# An antibody Fv against an Oceanospirillales RNA recognition motif

The starting design was an antibody Fv that sat across two helices of an RNA recognition motif from Oceanospirillales and reached onto the loops beside them.

Target sequence: MNIILAGFTSDVTEAELRELLSRYAEVDELEIIPGDLPEQTVAILTVEASNAEAHWVSRRLTGLYWHGHSLRAYVSLF

Starting design: VH: EVQLVESGGGLVQPGGSLRLSCAASGFTFSSYYMHWVRKAPGKGLEWVARIRPSRGYTRYADSVKGRFTISADTSKNTAYLQMNSLRAEDTAVYYCSRSKSLYRPELDYWGQGTLVTVSS VL: DIQMTQSPSSLSASVGDRVTITCRASQDIDDDLAWYQEKPGKAPKLLIYSASTLQSGVPSRFSGSRSGTDFTLTISSLQPEDFATYYCQQGYITPLTFGQGTKVEIK

Modelled complex:
């Protein structure tokens, strides 16, 4: 299952994201994808989870205030 | 019937090491998360570590991080806790337990516990 | 880390009394709260999970409820076998954390 994490900017490192995410999920792969603007940066999380577990993780991350960012998370169907 | 049986507790000097085992039966071991929880004399319950045996993902309490290692052998339906650099405050009864998933984190079955005593 | 503050630390009650035990989370944990019973010399036993769901095989006199970050375990009519220490635990994020415990003594 893939989860798309947004709401942070391009100054956030992979190490910082993995530290946060380790409290909520078991992340196999993490890829930071920059956008045209710094606030358009996203992360794709690959997790070995059921659909229900992936949605559970996404709900926990959505609205989380972290390092000055208000995070949003969405389950990807692919 | 679900059973969790701990072993490997004993008396050890500070700085020493012990390895605890938790033999599991009566359920699909690789489908569950395995936990260690301890209760020190005169104190409450403290969660120690968790492993997902199917993938080897681990989490630790800060009090044991870097000293303890949780592991699992799915071929033997057994979880382990390797305890290194033991301190007097690690003296406790150690329980193994299980949980179903990340969104069902409750510890629904517990072993009988094994006593670890760290004393000079 | 999420701190779980449990109260009271101990209480004494008579058989048949209604007993309530409160647990407060230091932040929102949704319904990810479990209650355990520990008797001397025995492993803890799960009573309630998801704040209010009764575990199979647990007597119906036990119930759990939530109001915001405040969680309550209720024993509607205390029995002699309910002499024990009770713990709450959050399962929302790691590290998983327990309340300090409440010792229930029967008179």
């Amino acid at each position: 299952m893939n989860i798309i994490l947004a709401g942070f900017t391009s100054d956030v490192t992979e190490a910082e994201l993995r530290e946060l995410l380790s409290r909520y999920a078991e992340v196999d792969e993490l890829e930071i994808i920059p956008g045209d603007l710094p606030e358009q940066t996203v992360a794709i999380l690959t997790v070995e989870a059921s659909n229900a577990e992936a949605h559970w993780v996404s709900r926990r991350l959505t609205g989380l205030y972290w390092h000055g960012h208000s995070l949003r998370a969405y389950v990807s169907l692919f | 019937e679900v059973q969790l049986v701990e072993s490997g507790g004993g008396l050890v000097q500070p700085g020493g090491s012990l390895r605890l085992s938790c033999a599991a039966s009566g359920f699909t071991f690789s489908s569950y998360y395995m936990h260690w929880v301890r209760k020190a004399p005169g104190k409450g319950l403290e969660w120690v570590a968790r492993i997902r045996p199917s993938r080897g993902y681990t989490r630790y309490a800060d009090s044991v991080k870097g000293r303890f290692t949780i592991s699992a052998d799915t071929s033997k339906n057994t979880a382990y806790l390797q305890m290194n650099s033991l301190r007097a405050e690690d003296t406790a009864v150690y329980y193994c337990s299980r949980s179903k998933s990340l969104y069902r984190p409750e510890l629904d079955y517990w072993g009988q516990g094994t006593l670890v005593t760290v004393s000079s | 880390d999420i701190q779980m503050t449990q109260s009271p630390s101990s209480l004494s009650a008579s058989v048949g009394d209604r007993v309530t035990i409160t647990c407060r989370a230091s932040q929102d944990i949704d319904d990810d709260l479990a209650w355990y019973q520990e008797k001397p010399g025995k492993a803890p036993k799960l009573l309630i999970y998801s704040a209010s769901t009764l575990q199979s095989g647990v007597p119906s006199r036990f119930s759990g409820s939530r109001s915001g970050t405040d969680f309550t375990l209720t024993i509607s009519s205390l029995q002699p076998e309910d002499f024990a220490t009770y713990y709450c635990q959050q399962g929302y994020i790691t590290p998983l954390t327990f309340g300090q415990g409440t010792k229930v003594e029967i008179k």

All structures here were computed, and every effect on binding was judged from a predicted interface, with nothing measured. Numbering runs sequentially along each chain, and binder residues are marked VH or VL.

The VH domain faced an acidic patch on the target. VH Tyr33, Arg52 and Tyr57 surrounded target Glu26, while VH Arg55 formed salt bridges with target Asp28 and Glu48. From CDR-H3, VH Leu102 and Tyr103 rested on target Trp56. The VL domain faced more basic ground, with VL Asp30 and Asp32 paired with target Arg60 and CDR-L3 running past target Arg23 and Tyr24.

Each variant was made from the best design so far, called the baseline, and compared with it.

## CDR-H3 and the helix bearing Trp56

The first variant put glycine in place of VH Tyr103 and arginine in place of VL Asp32, and its predicted affinity was lower. The tyrosine had lain against target Glu53 and Trp56, and the aspartate had formed a salt bridge with target Arg60. Glycine offers no side chain to pack, and arginine would bring a positive charge toward Arg60. Either could have hurt, but the variant had no reliable pose to inspect.

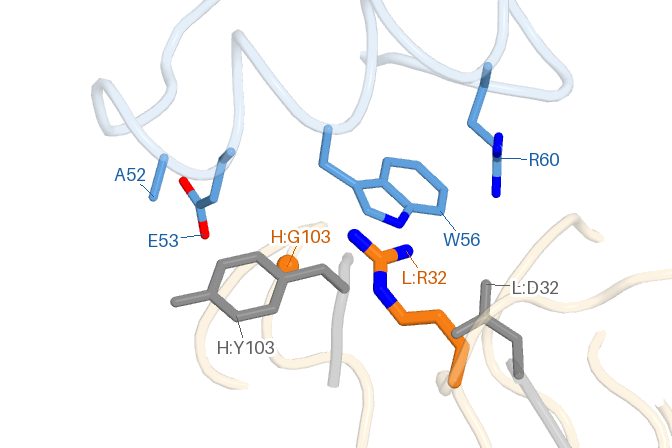
Glycine in place of VH Tyr103 and arginine in place of VL Asp32 near target Glu53, Trp56 and Arg60, with old side chains gray, new ones orange and target residues blue. Dashes in these pictures mark polar contacts in a single prediction; some don't hold up in repeat predictions, and the text doesn't count them.

With glutamate in place of VH Ser101, glutamine in place of VH Tyr103 and arginine in place of VL Tyr92, computed binding went down. The model could not place this variant with confidence. The edits removed the rings that had covered target Trp56 and Arg60, and may have set like charges beside target Glu53 and Arg60. Their separate effects were unknown.

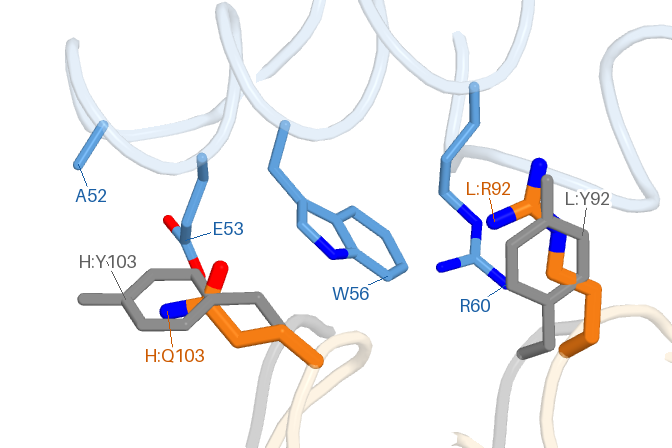
Arginine in place of VL Tyr92 and glutamine in place of VH Tyr103, with target Glu53, Trp56 and Arg60.

Isoleucine in place of VH Ser101, on its own, was predicted to destabilize the complex. The serine had only grazed target Glu53, so lost contacts did little to explain the result, and the new pose was uncertain. The loop may have needed a small residue here.

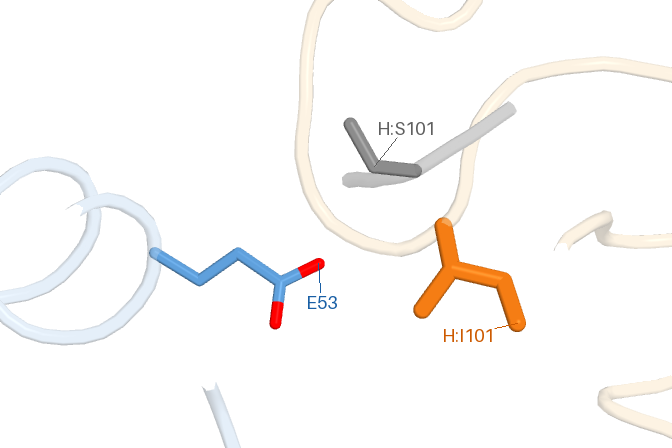
Isoleucine in place of VH Ser101, beside target Glu53.

## The VL loops at Arg23, Tyr24 and Arg60

Serine in place of VL Thr94 left predicted affinity about the same. The threonine had hydrogen-bonded to target Arg23 through its backbone, and the serine made a backbone-to-backbone bond with that residue. VH Tyr57 also gained a bond to the backbone of target Val27. The threonine's methyl group apparently mattered little, and the baseline was unchanged.

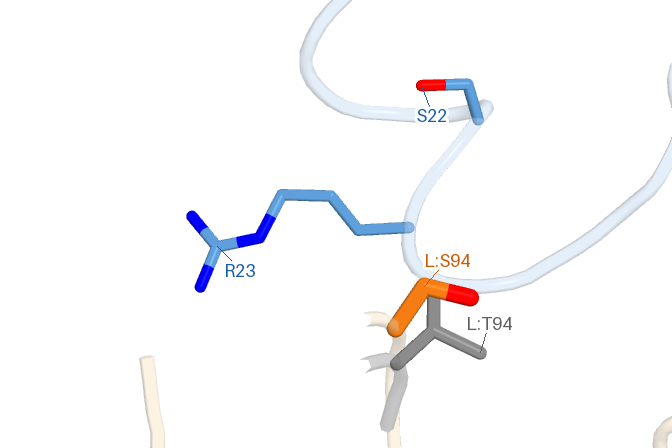
Serine in place of VL Thr94, with target Ser22 and Arg23.

With asparagine in place of VL Asp32, computed binding held roughly steady. The salt bridge to target Arg60 gave way to faint contact with target Trp56 and Arg60. That bridge seemed dispensable, perhaps because VL Asp30 also served the same arginine. The edit was not kept.

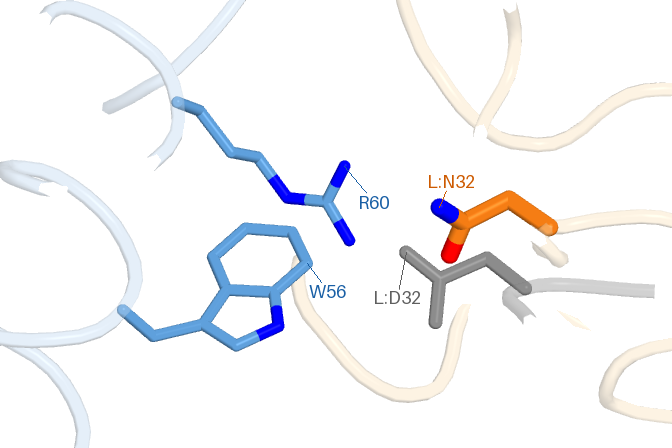
Asparagine in place of VL Asp32, near target Trp56 and Arg60.

Glutamate in place of VL Ile93 was predicted to stabilize the complex. Like the isoleucine, it packed against target Arg23 and Tyr24, but it also hydrogen-bonded to Tyr24. Glutamate's methylene groups can pack while its tip accepts a bond, which probably suited this partly polar site.

Nearby contacts shifted too. VL Tyr92 settled against target Tyr24, the bond from VL Thr94 to target Arg23 became backbone-to-backbone, and VH Arg50 paired with target Glu26. Target Arg23 lost both a salt bridge with VL Asp1 and an unfavorable approach to VH Arg59. This variant became the baseline.

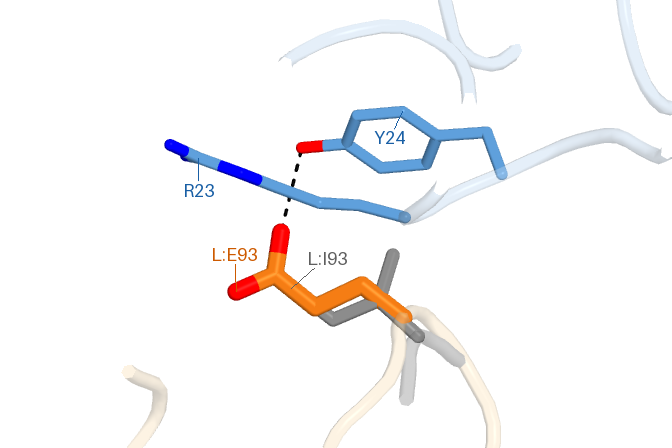
Glutamate in place of VL Ile93, with target Arg23 and Tyr24.

## Around Glu26 and along CDR-L3

Predicted affinity was lower with aspartate in place of VH Leu102. The leucine had nestled against target Ala25 and Trp56. The aspartate gave up that packing and brought a negative charge close to target Glu26, which lost its salt bridge with VH Arg50. In these surroundings, both repulsion and lost packing were plausible costs.

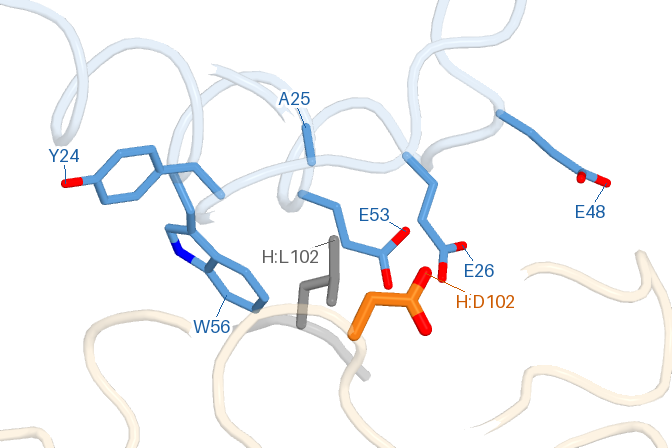
Aspartate in place of VH Leu102, among target Ala25, Glu26 and Trp56.

Proline in place of VL Thr94 sent computed binding sharply down. No dependable pose emerged, but the threonine had been bonded to target Arg23 through the main chain. Proline lacks an amide hydrogen and restricts backbone shape, so it probably disrupted a bond that serine had been able to keep.

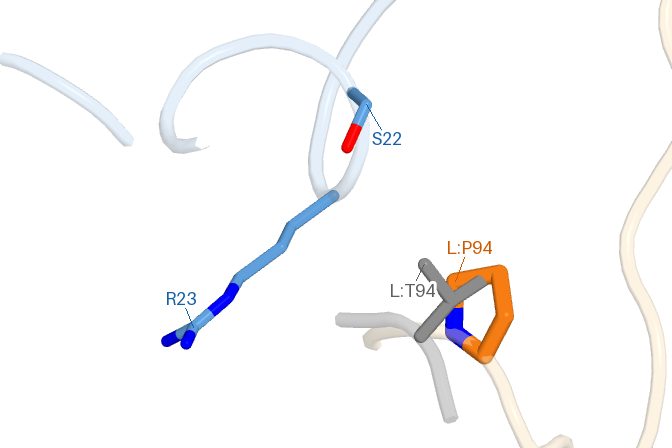
Proline in place of VL Thr94, next to target Ser22 and Arg23.

Tyrosine in place of VH Arg52, together with methionine in place of VL Glu93, was predicted to destabilize the complex greatly. The arginine had packed and formed a salt bridge with target Glu26, and had bonded to the backbone of target Glu48. The glutamate had bonded to target Tyr24, a role that methionine fills poorly. The resulting pose was unreliable, and neither edit could be singled out.

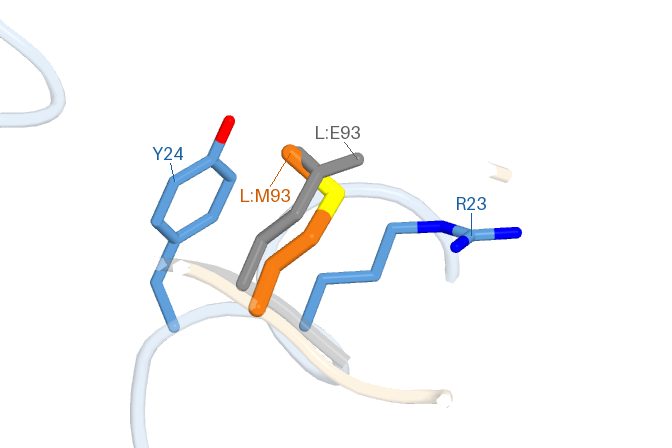
Methionine in place of VL Glu93, with target Arg23 and Tyr24.

Phenylalanine in place of VH Arg52, as a single edit, gave a much lower predicted affinity. Again the binder could not be placed confidently. A phenyl ring could not replace the arginine's polar bonds to target Glu26 and Glu48. Since tyrosine had also appeared in a poor variant, a bulky ring seemed ill-suited to this acidic site.

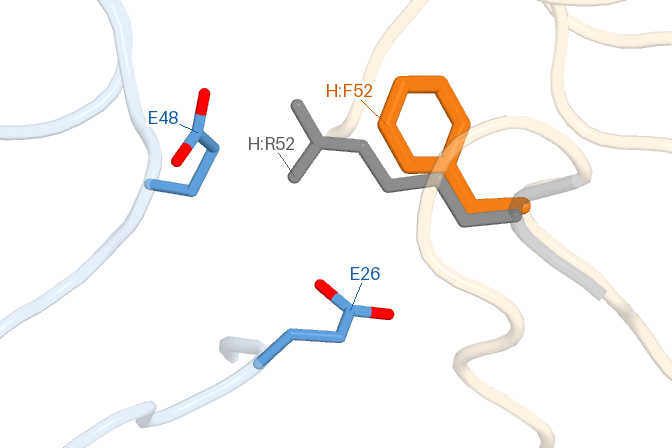
Phenylalanine in place of VH Arg52, near target Glu26 and Glu48.

Computed binding fell with arginine in place of VH Leu102. Where the leucine had packed on target Ala25 and Trp56, the arginine only brushed a broad area that included target Glu26, Glu48 and Glu53, and it formed no salt bridge. VH Arg52 and Arg59 also lost their bonds to the backbones of target Glu48 and Ser22, respectively. Simply adding positive charge near acidic residues was apparently not enough.

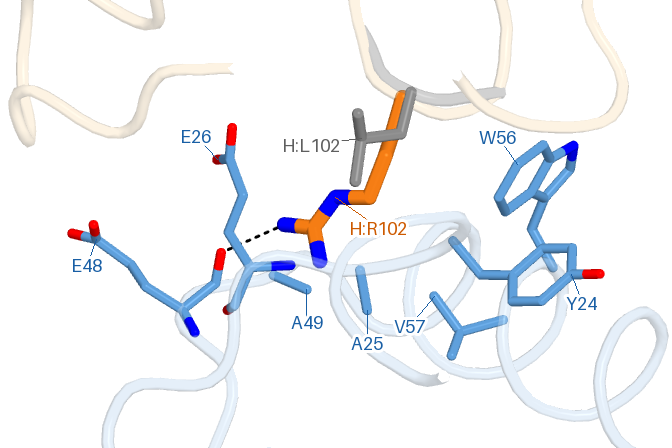
Arginine in place of VH Leu102, with target Ala25, Glu26, Glu48 and Trp56.

Leucine in place of VH Tyr57 was predicted to destabilize the complex. The tyrosine had lain over target Glu26 and Val27 and hydrogen-bonded to target Asp28. Leucine has neither the flat ring nor the hydroxyl, a likely reason for the drop, although its own contacts could not be modelled reliably.

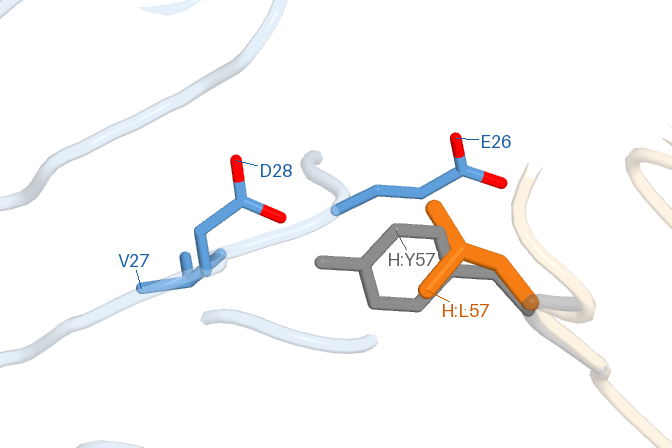
Leucine in place of VH Tyr57, laid onto the baseline's pose beside target Glu26, Val27 and Asp28.

## The basic and acidic sides of the site

Glutamate in place of VL Asp32 made little difference to predicted affinity. The longer side chain kept the salt bridge with target Arg60 and added a hydrogen bond to target Trp56, yet the extra contact brought no evident gain. As with asparagine, the position seemed tolerant, and the baseline kept its aspartate.

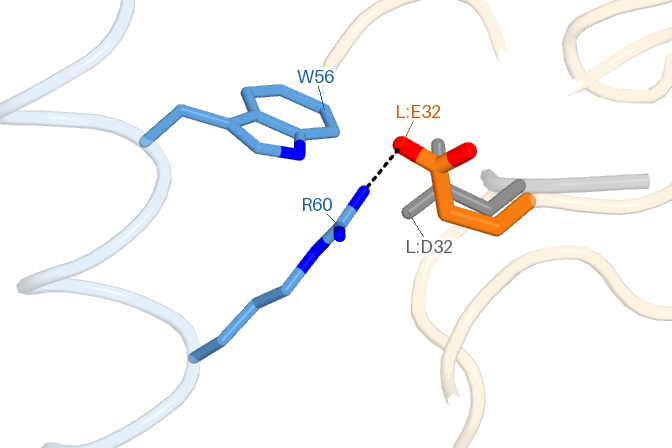
Glutamate in place of VL Asp32, with target Trp56 and Arg60.

With asparagine in place of VH Arg52 and isoleucine in place of VL Thr94, computed binding went up. The asparagine gave up the salt bridge to target Glu26 and the bond to target Glu48, but it packed against Glu26 and hydrogen-bonded to it. Positive charge was therefore not essential here, and the aromatic residues may have been too bulky or too poorly suited to bond with Glu26.

The isoleucine kept the backbone bond to target Arg23 and added packing against it, while VL Glu93 gained a salt bridge to the same arginine. Neither edit was tested alone, and both entered the baseline.

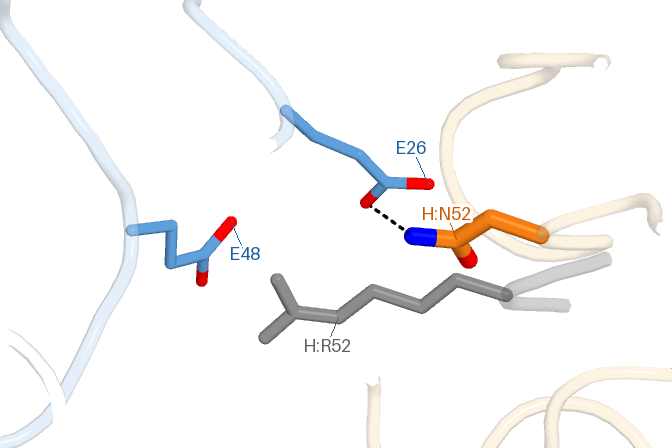
Asparagine in place of VH Arg52, near target Glu26 and Glu48.

Phenylalanine in place of VH Tyr33, lysine in place of VH Arg55 and aspartate in place of VH Leu102 together gave a higher predicted affinity. The phenylalanine still packed on target Glu26 but lost the tyrosine's hydrogen bond. The lysine preserved the salt bridges to target Asp28 and Glu48. The leucine had by now packed only on target Ala25, and the aspartate lightly touched target Tyr24, Ala25, Glu26 and Trp56. Elsewhere, VL Tyr92 gained a backbone bond to target Arg60, and VH Arg59 lost a hydrogen bond to target Ser22.

These contacts did not clearly explain the gain. The aspartate had lowered computed binding when tried alone in an earlier baseline, so either its surroundings had changed enough or the other edits outweighed it. All three were carried forward.

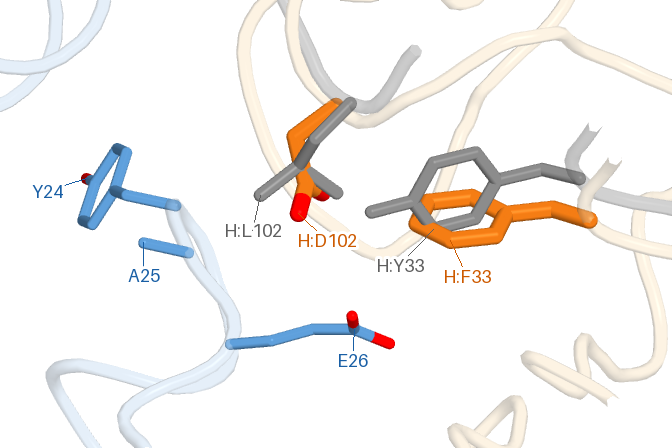
Aspartate in place of VH Leu102 and phenylalanine in place of VH Tyr33, with target Tyr24, Ala25 and Glu26.

## The resulting design

That last variant was the best overall. It differed from the start in carrying VH Phe33, Asn52, Lys55 and Asp102, and VL Glu93 and Ile94. Its predicted affinity was far higher than the starting design's, though confidence in the modelled interface was only moderate.

Final design: VH: EVQLVESGGGLVQPGGSLRLSCAASGFTFSSYFMHWVRKAPGKGLEWVARINPSKGYTRYADSVKGRFTISADTSKNTAYLQMNSLRAEDTAVYYCSRSKSDYRPELDYWGQGTLVTVSS VL: DIQMTQSPSSLSASVGDRVTITCRASQDIDDDLAWYQEKPGKAPKLLIYSASTLQSGVPSRFSGSRSGTDFTLTISSLQPEDFATYYCQQGYEIPLTFGQGTKVEIK

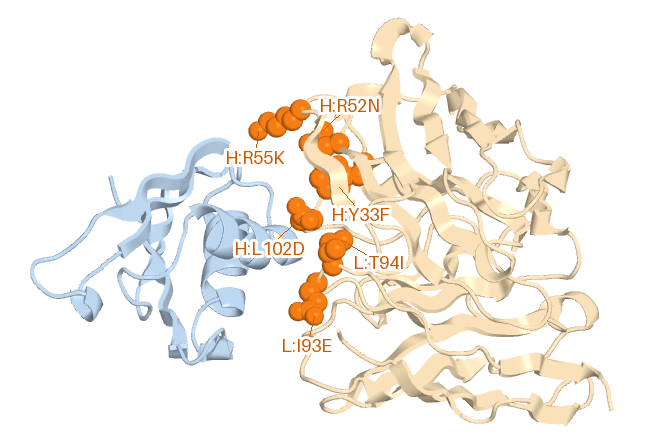
The whole final complex, with the target pale blue, the binder pale orange and the side chains that differ from the start as orange spheres.

## What the target wants from a binder

Around target Glu26, Asp28 and Glu48, the predictions favored packing combined with hydrogen-bond donors. The best design used an aromatic ring at VH 33, asparagine at VH 52, a basic residue at VH 55 and tyrosine at VH 57. Aromatic residues at VH 52 and leucine at VH 57 were disfavored.

At target Arg23 and Tyr24, they favored glutamate at VL 93 and a residue at VL 94 that keeps the backbone bond, such as isoleucine but not proline. Target Arg60 was met by tyrosine at VL 92 and acidic residues at VL 30 and 32, although VL 32 also tolerated asparagine.

Over target Trp56, the predictions supported keeping VH Tyr103 and a small residue at VH 101, though the tyrosine was never changed alone. At VH 102, arginine was disfavored, and aspartate was part of a predicted gain only alongside other edits.